# Recognition of FlgC by a minibinder

A proline, its side chain closed into a ring on its own backbone, is the landmark of this site on the bacterial flagellar basal-body rod protein FlgC. It adjoins a helical surface rich in methionine and branched hydrophobic residues, bordered by polar and charged groups.

Target sequence: MRIGSLADAMRYSATGLTAERSRMDVISTNLANANSIARKGEEGYRRRLVSLTSTESGVAIESIKPDMKTAFQEKYEPGHDYANDRGYITMSNIDPISEMVDMIGASRAYEANIAAFNTAKGMQNSALQIGKA

Starting 64-residue binder: MSAEEIWRNFKQSLRDNGFDDLLDAFEAGEPVEWPSAEIDDDGRMHMIMKDPDGNVYEVSFPVA

Computed backbone of the complex, before any changes:
């Protein structure tokens, strides 16, 4: 059991950087597709759900899966070619509020991992300087 | 558009509108609320933000 070494702290932070970067990329893809419009009779674009897991060895992506539970959004656009008989188009099941909350959270976690990595790196450098005396 | 570009556009929008106090609160990790958000046909996010004091801000930036 090697918990608490400076090298372990740097590795833990680095896994977090990788995981949160991937999470942010998925969120940006969801945002880019939020207003996509399904062709008549077709399903809308499904939000990609990201799950992270945290262990002693670091942070990892547990899964990235389409959201099969949330209903597609509908918008009243009666003149649109893809509007149904009631005048509604089917869009994605992406909620922009939820995506921005997730983006902000991921960005904060990413920056925290940078800070933790730099702190551990600075402590390692200081320990090496002491040893050179 | 990449996540880093969206993030940069968000923060630049706060600076451009003179919402420096909101940006400072956000970067300090203070609780900020997002009661509404919508992406328009041009790929712009339009959102309402609230700081911990209850001040309300309208923010718009590209996301797609």
């Amino acid at each position: 059991m090697r918990i608490g070494s400076l090298a372990d702290a740097m590795r833990y932070s680095a896994t977090g950087l990788t995981a949160e970067r991937s999470r942010m990329d998925v969120i940006s893809t969801n945002l880019a597709n939020a207003n996509s419009i399904a062709r008549k009779g077709e399903e809308g674009y499904r939000r990609r759900l990201v799950s992270l897991t945290s262990t002693e060895s670091g942070v990892a992506i547990e899964s990235i899966k389409p959201d099969m539970k949330t209903a597609f959004q509908e918008k009243y656009e009666p003149g649109h070619d893809y509007a149904n008989d009631r005048g509604y188009i089917t869009m994605s099941n992406i909620d922009p509020i939820s995506e921005m909350v997730d983006m902000i959270g991921a960005s904060r976690a990413y920056e925290a991992n940078i800070a933790a990595f730099n702190t551990a790196k600075g402590m390692q450098n200081s320990a090496l300087q002491i040893g050179k005396a | 558009m990449s996540a880093e570009e969206i993030w940069r556009n968000f923060k630049q929008s706060l600076r451009d509108n003179g919402f420096d106090d909101l940006l400072d609160a956000f970067e300090a990790g203070e609780p900020v609320e997002w009661p509404s958000a919508e992406i328009d046909d041009d790929g712009r996010m339009h959102m309402i933000m609230k700081d911990p004091d209850g001040n309300v801000y309208e923010v718009s930036f590209p996301v797609a």

All structures and binding changes here are computational predictions, not measurements.

In the starting complex, binder strand residues A37, I39 and M45 gather around that proline, target P96. Binder M45, M47 and F61 meet target M100, while binder W7, F26 and W34 lie against target I104.

## 1. W7→Q + M45→I

For W7→Q + M45→I, the call is worse predicted binding. In the starting design, binder W7 rests on target I104 and S107, and binder M45 on target P96 and M100. The mutant cannot be placed reliably. Losing a broad aromatic face or introducing a stiffer, branched chain could each be responsible. The start remains the running best.

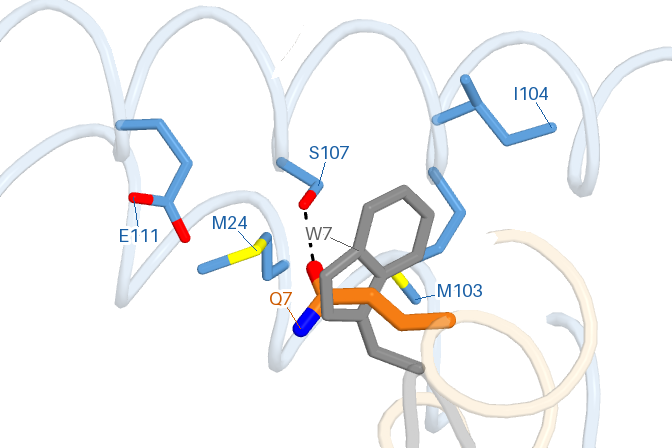
W7→Q near target I104, S107 and E111, with the old side chain gray, the new one orange and target residues blue. The close-ups each come from a single predicted structure, whose polar contacts are dashed; some don't hold up in repeat predictions, and the text doesn't count them.

## 2. E27→M

The sequence containing E27→M is predicted to bind more tightly. E27, in the binder's second helix, has no lasting partner, whereas methionine lies against target E111. Removing a negative charge near that glutamate plausibly helps. The binder also shifts: W7 gains target R108 and E111, and F10 gains target I104, while A3, E4 and I6 give up packing against target M24, R21 and S28, respectively. E27→M is carried forward.

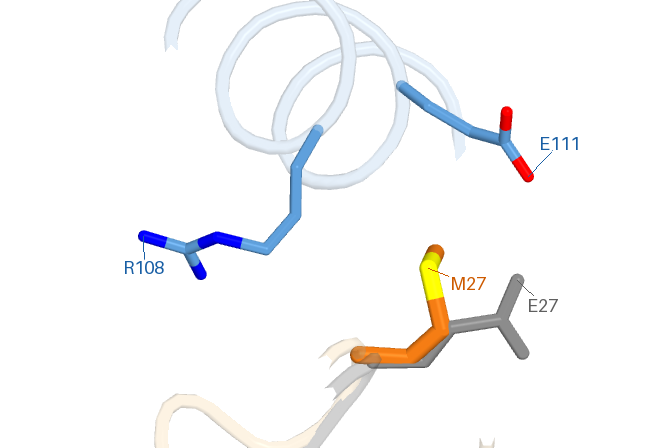
E27→M beside target R108 and E111.

## 3. S36→M + M45→F

Taken as a pair, S36→M + M45→F appears neutral for predicted binding. Position 36, in the binder's first strand, makes no persistent contact with either side chain. In the second strand, phenylalanine meets target I97 and M100 just as methionine does in this pose, and binder I6 picks up target M100. One hydrophobic group seems to stand in for another. Neither substitution is kept.

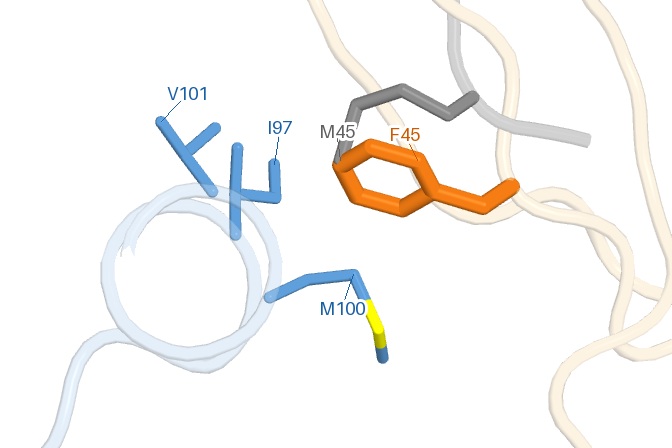
M45→F with target I97, M100 and V101.

## 4. F26→V

With F26→V, modelled binding improves. Phenylalanine in the second helix touches target I104 and R108; valine keeps only I104. The binder moves again, restoring the packing of A3, E4 and I6 against target M24, R21 and S28. In exchange, binder W7, M27 and I39 lose packing against target R108, E111 and I97, respectively. The smaller side chain may let the first helix settle more favorably. F26→V joins the running best.

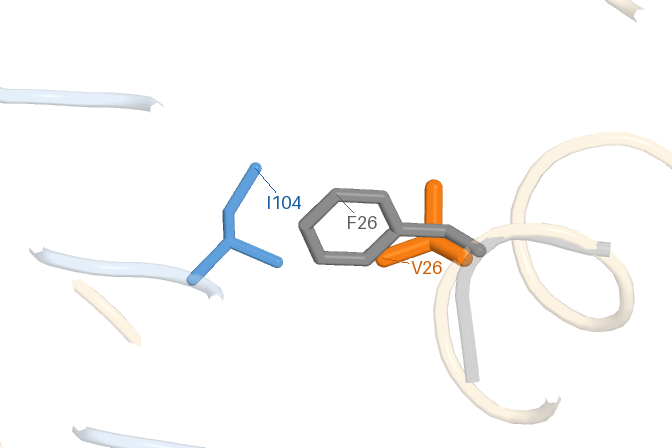
F26→V beside target I104.

## 5. A37→L + I39→Y

Predicted affinity for the A37→L + I39→Y mutant falls sharply. In the running best, binder A37 fits against target P96 and I97, while binder I39 touches the proline and forms a backbone hydrogen bond with target N35. With both side chains enlarged, no dependable binding arrangement emerges. Crowding is a likely cause, though the pair does not show where it arises. Both are dropped.

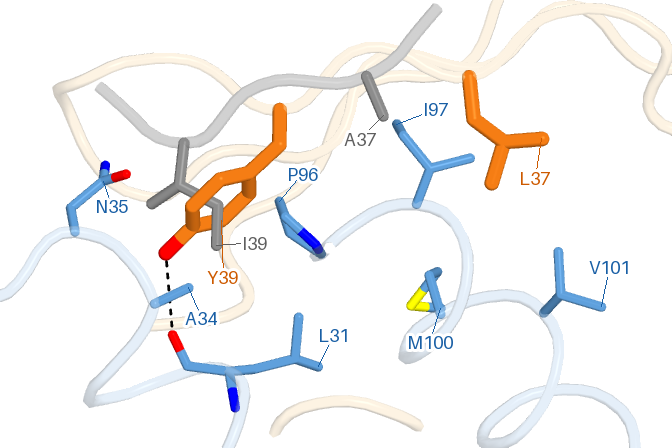
A37→L + I39→Y among target L31, N35, P96 and I97.

## 6. D40→Y + F61→Y

The verdict on D40→Y + F61→Y is reduced predicted binding. Binder position 40 only grazes target N35 before and after, and position 61, in the third strand, stays against target M100. Binder A37, however, loses target P96. A hydroxyl may be unwelcome beside the nonpolar methionine, but its effect cannot be separated from that of the new ring at position 40. The running best stands.

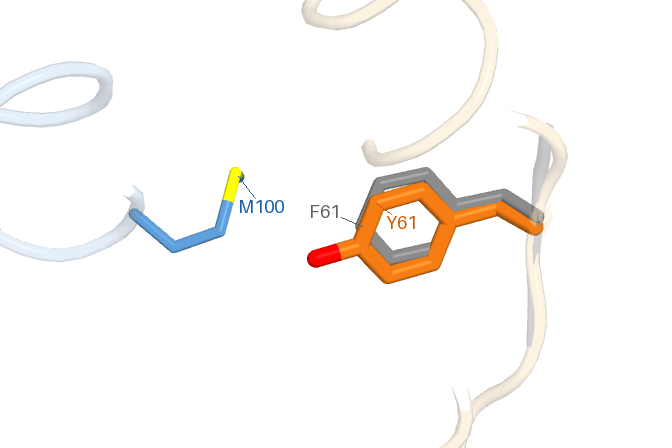
F61→Y next to target M100.

## 7. A37→M

For A37→M, the call is far worse predicted binding. Methionine keeps target I97 and reaches target M100, but gives up alanine's contact with P96. Binder M45 also loses the proline, and binder I6 loses target M103. The longer chain probably props the first strand away from a surface that a methyl group can approach closely. Alanine stays.

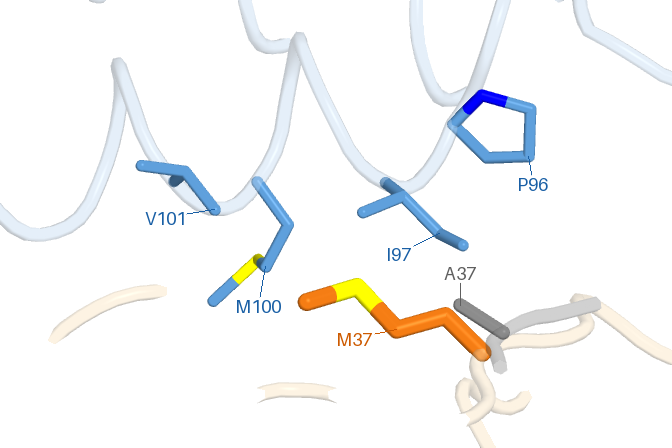
A37→M with target P96, I97, M100 and V101.

## 8. F10→V

The sequence containing F10→V is expected to bind more loosely. From the binder's first helix, phenylalanine extends to target I104; valine merely brushes target M100. Both side chains are hydrophobic, so the loss most likely reflects valine's shorter reach and smaller surface. F10 is retained.

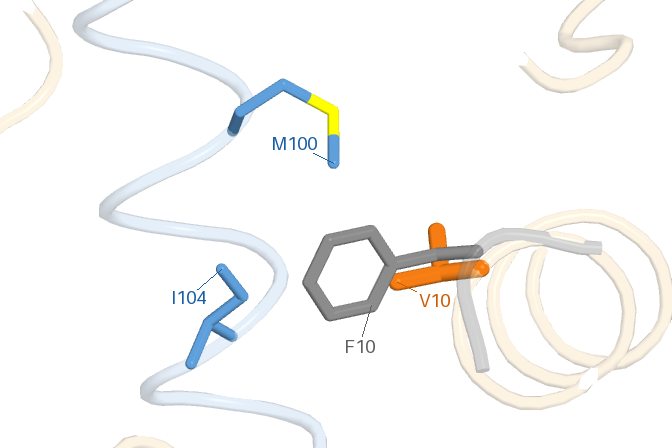
F10→V near target M100 and I104.

## 9. I39→V + F61→S

Taken together, I39→V + F61→S appears to disfavor binding in the model. Valine preserves the backbone hydrogen bond to target N35 and lies against both N35 and P96, but serine loses the ring's hold on target M100. Binder A64 gains target A32, while binder E4 and A37 lose packing against target R21 and P96. Both substitutions remove nonpolar surface, so either could contribute. Neither is adopted.

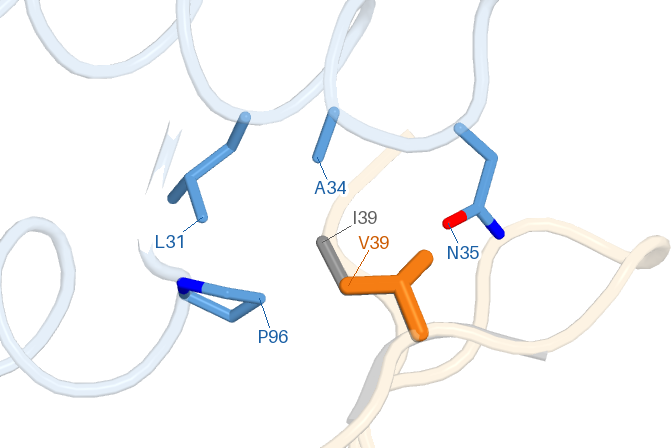
I39→V among target L31, A34, N35 and P96.

## 10. A37→F

With A37→F, modelled binding worsens greatly. Alanine's close fit against target P96 and I97 gives way to a complex with no trustworthy geometry. Since a rigid ring and a flexible methionine both fare badly here, the common difficulty appears to be size. The running best keeps A37.

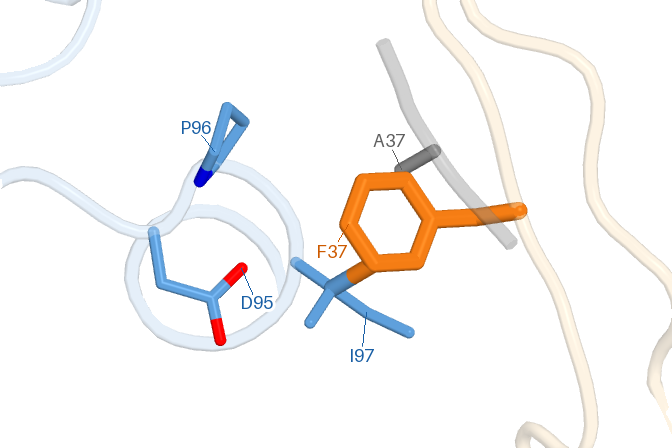
A37→F beside target D95, P96 and I97.

## 11. M45→R

Predicted affinity for the M45→R mutant drops steeply. Binder M45 covers target P96 and M100, whereas the arginine mutant finds no well-defined placement. Arginine is also long and flexible, but its charged tip is probably costly to strip of water against these nonpolar partners. Methionine remains.

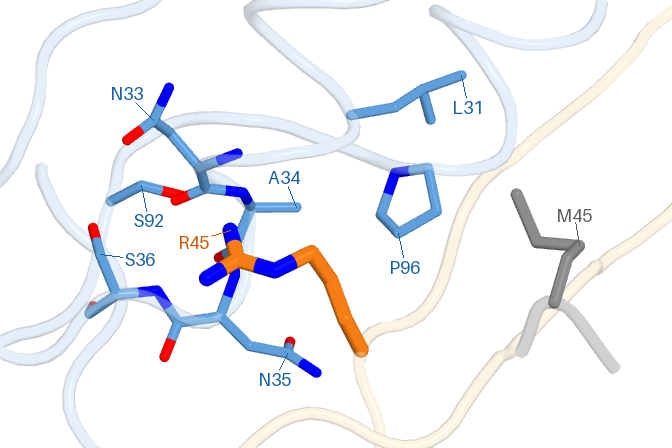
M45→R near target L31, N35 and P96, with the mutant overlaid on the earlier design's pose.

## 12. I39→L

The verdict on I39→L is greatly reduced predicted binding. The backbone hydrogen bond to target N35 survives, but binder positions 39 and 37 both lose target P96. Leucine and isoleucine are isomers, which points to shape: branching next to the backbone suits a strand and may present the side chain to the proline. Consistent with this, the similarly branched V39 of mutant 9 still reaches it. I39 stays.

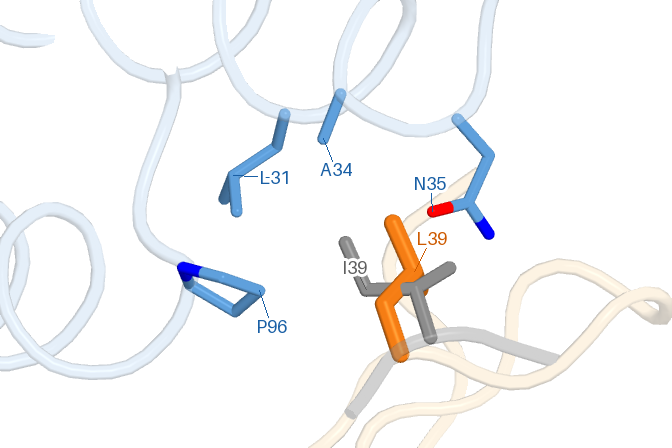
I39→L with target L31, A34, N35 and P96.

## 13. D40→N

For D40→N, the call is worse predicted binding. This first-strand substitution replaces a carboxylate with a neutral amide of similar size. Both residues only skim target N35, so the contacts do not explain the result. The running best is unchanged.

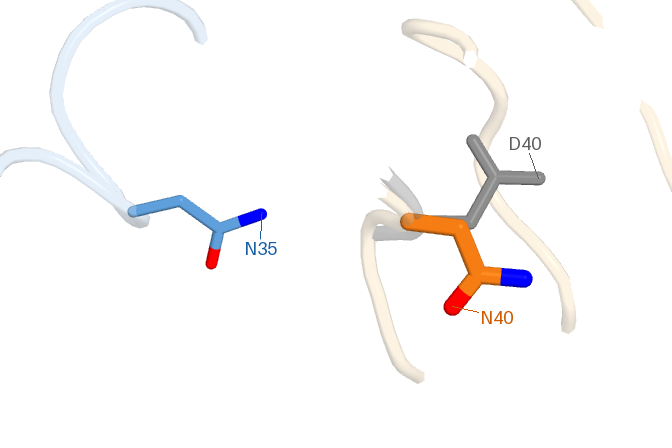
D40→N beside target N35.

## 14. W34→F + P35→I

The sequence containing W34→F + P35→I is predicted to bind more tightly. Phenylalanine covers the same target residues as tryptophan, I97, V101 and I104, and binder position 35 remains in marginal contact with I97. Binder E4 loses its packing against target R21. These contacts offer no clear explanation. The smaller ring may fit better, or replacing proline may regularize the first strand. Both substitutions are carried forward, with their separate contributions unknown.

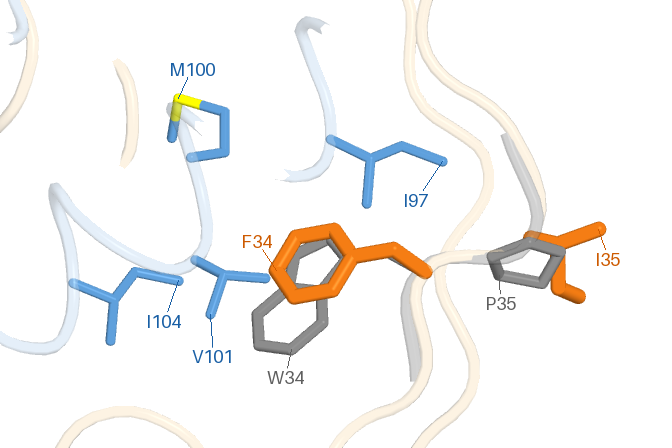
W34→F + P35→I alongside target I97, M100, V101 and I104.

## 15. W7→K

Taken on its own, W7→K appears to disfavor predicted binding strongly. In the running best, this first-helix tryptophan lies against target I104 and S107 and hydrogen-bonds to target E111. Lysine could in principle pair with that glutamate, yet the mutant has no reliable pose. A thin, charged chain seems a poor replacement for an indole, which combines a flat packing surface with a hydrogen-bond donor. W7 is kept.

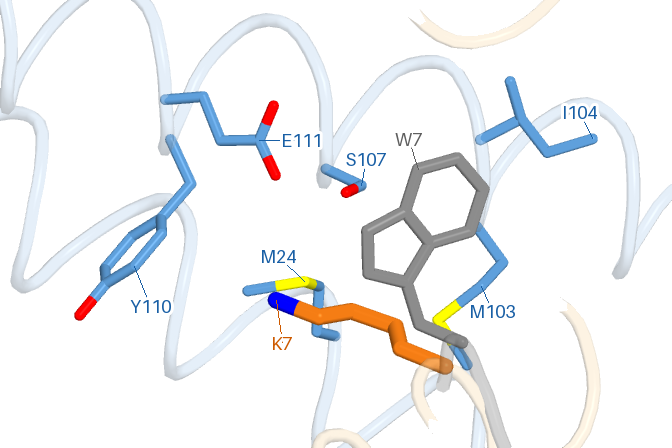
W7→K among target M103, I104, S107 and E111.

## 16. D40→Q + M45→D

With D40→Q + M45→D, computed binding becomes much weaker. Binder position 40 loses its faint contact with target N35. Aspartate at position 45 scarcely reaches target M100, where methionine covers both it and P96, and binder M27 loses a backbone hydrogen bond to target R108. By analogy with M45→R, charge at position 45 is the likelier cause, although this pair does not isolate it. Neither is retained.

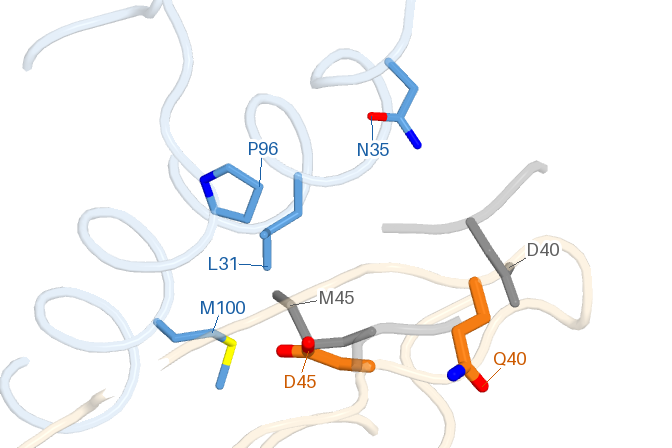
D40→Q + M45→D with target L31, N35, P96 and M100.

## 17. D40→T

Predicted affinity for the D40→T mutant stays about the same. Threonine, like aspartate, makes only glancing contact with target N35. Negative charge therefore seems dispensable at this peripheral position, and its removal alone cannot account for the D40→N result. The substitution is not carried forward.

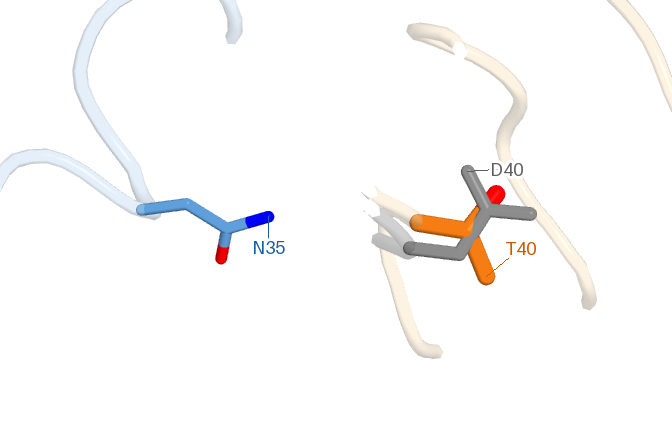
D40→T next to target N35.

## The resulting design

The best design overall is mutant 14, which carries F26→V + E27→M + W34→F + P35→I. It is predicted to bind far better than the start, and its interface is modelled with confidence.

Final sequence: MSAEEIWRNFKQSLRDNGFDDLLDAVMAGEPVEFISAEIDDDGRMHMIMKDPDGNVYEVSFPVA

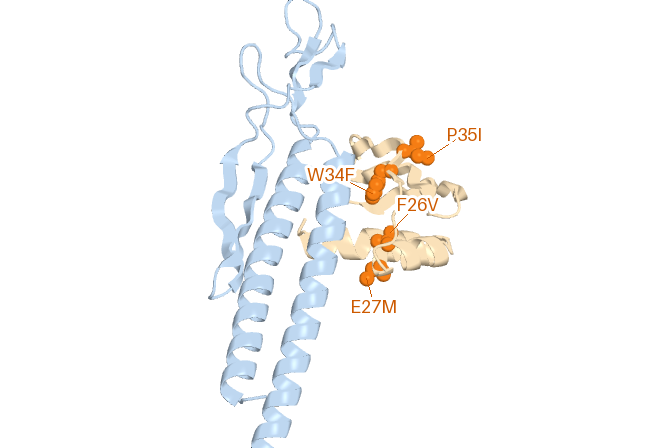
The whole final complex, with the target pale blue, the binder pale orange and side chains that differ from the start as orange spheres.

## What FlgC asks of a binder

The predictions favor closely fitted nonpolar side chains around target P96: a small alanine at binder position 37, isoleucine at 39 with its backbone hydrogen bond to target N35, and an uncharged, hydrophobic residue such as methionine at 45. Binder F10, M45, M47 and F61 cover target M100.

Around target I104, they favor aromatic residues at binder positions 7, 10 and 34, the last as phenylalanine accompanied by I35, with a compact valine at 26. Methionine is preferred to glutamate at 27. Polar interactions border this patch: binder W7 hydrogen-bonds to target E111, binder K11 forms a salt bridge with the same glutamate, and binder E4 forms one with target R21.

The predictions argue against bulk at binder position 37, leucine at 39, charge at 45, lysine in place of W7 and shortening F10 to valine. Hydrophobic character alone appears insufficient on this surface, where the preferred size and branching differ from one position to the next.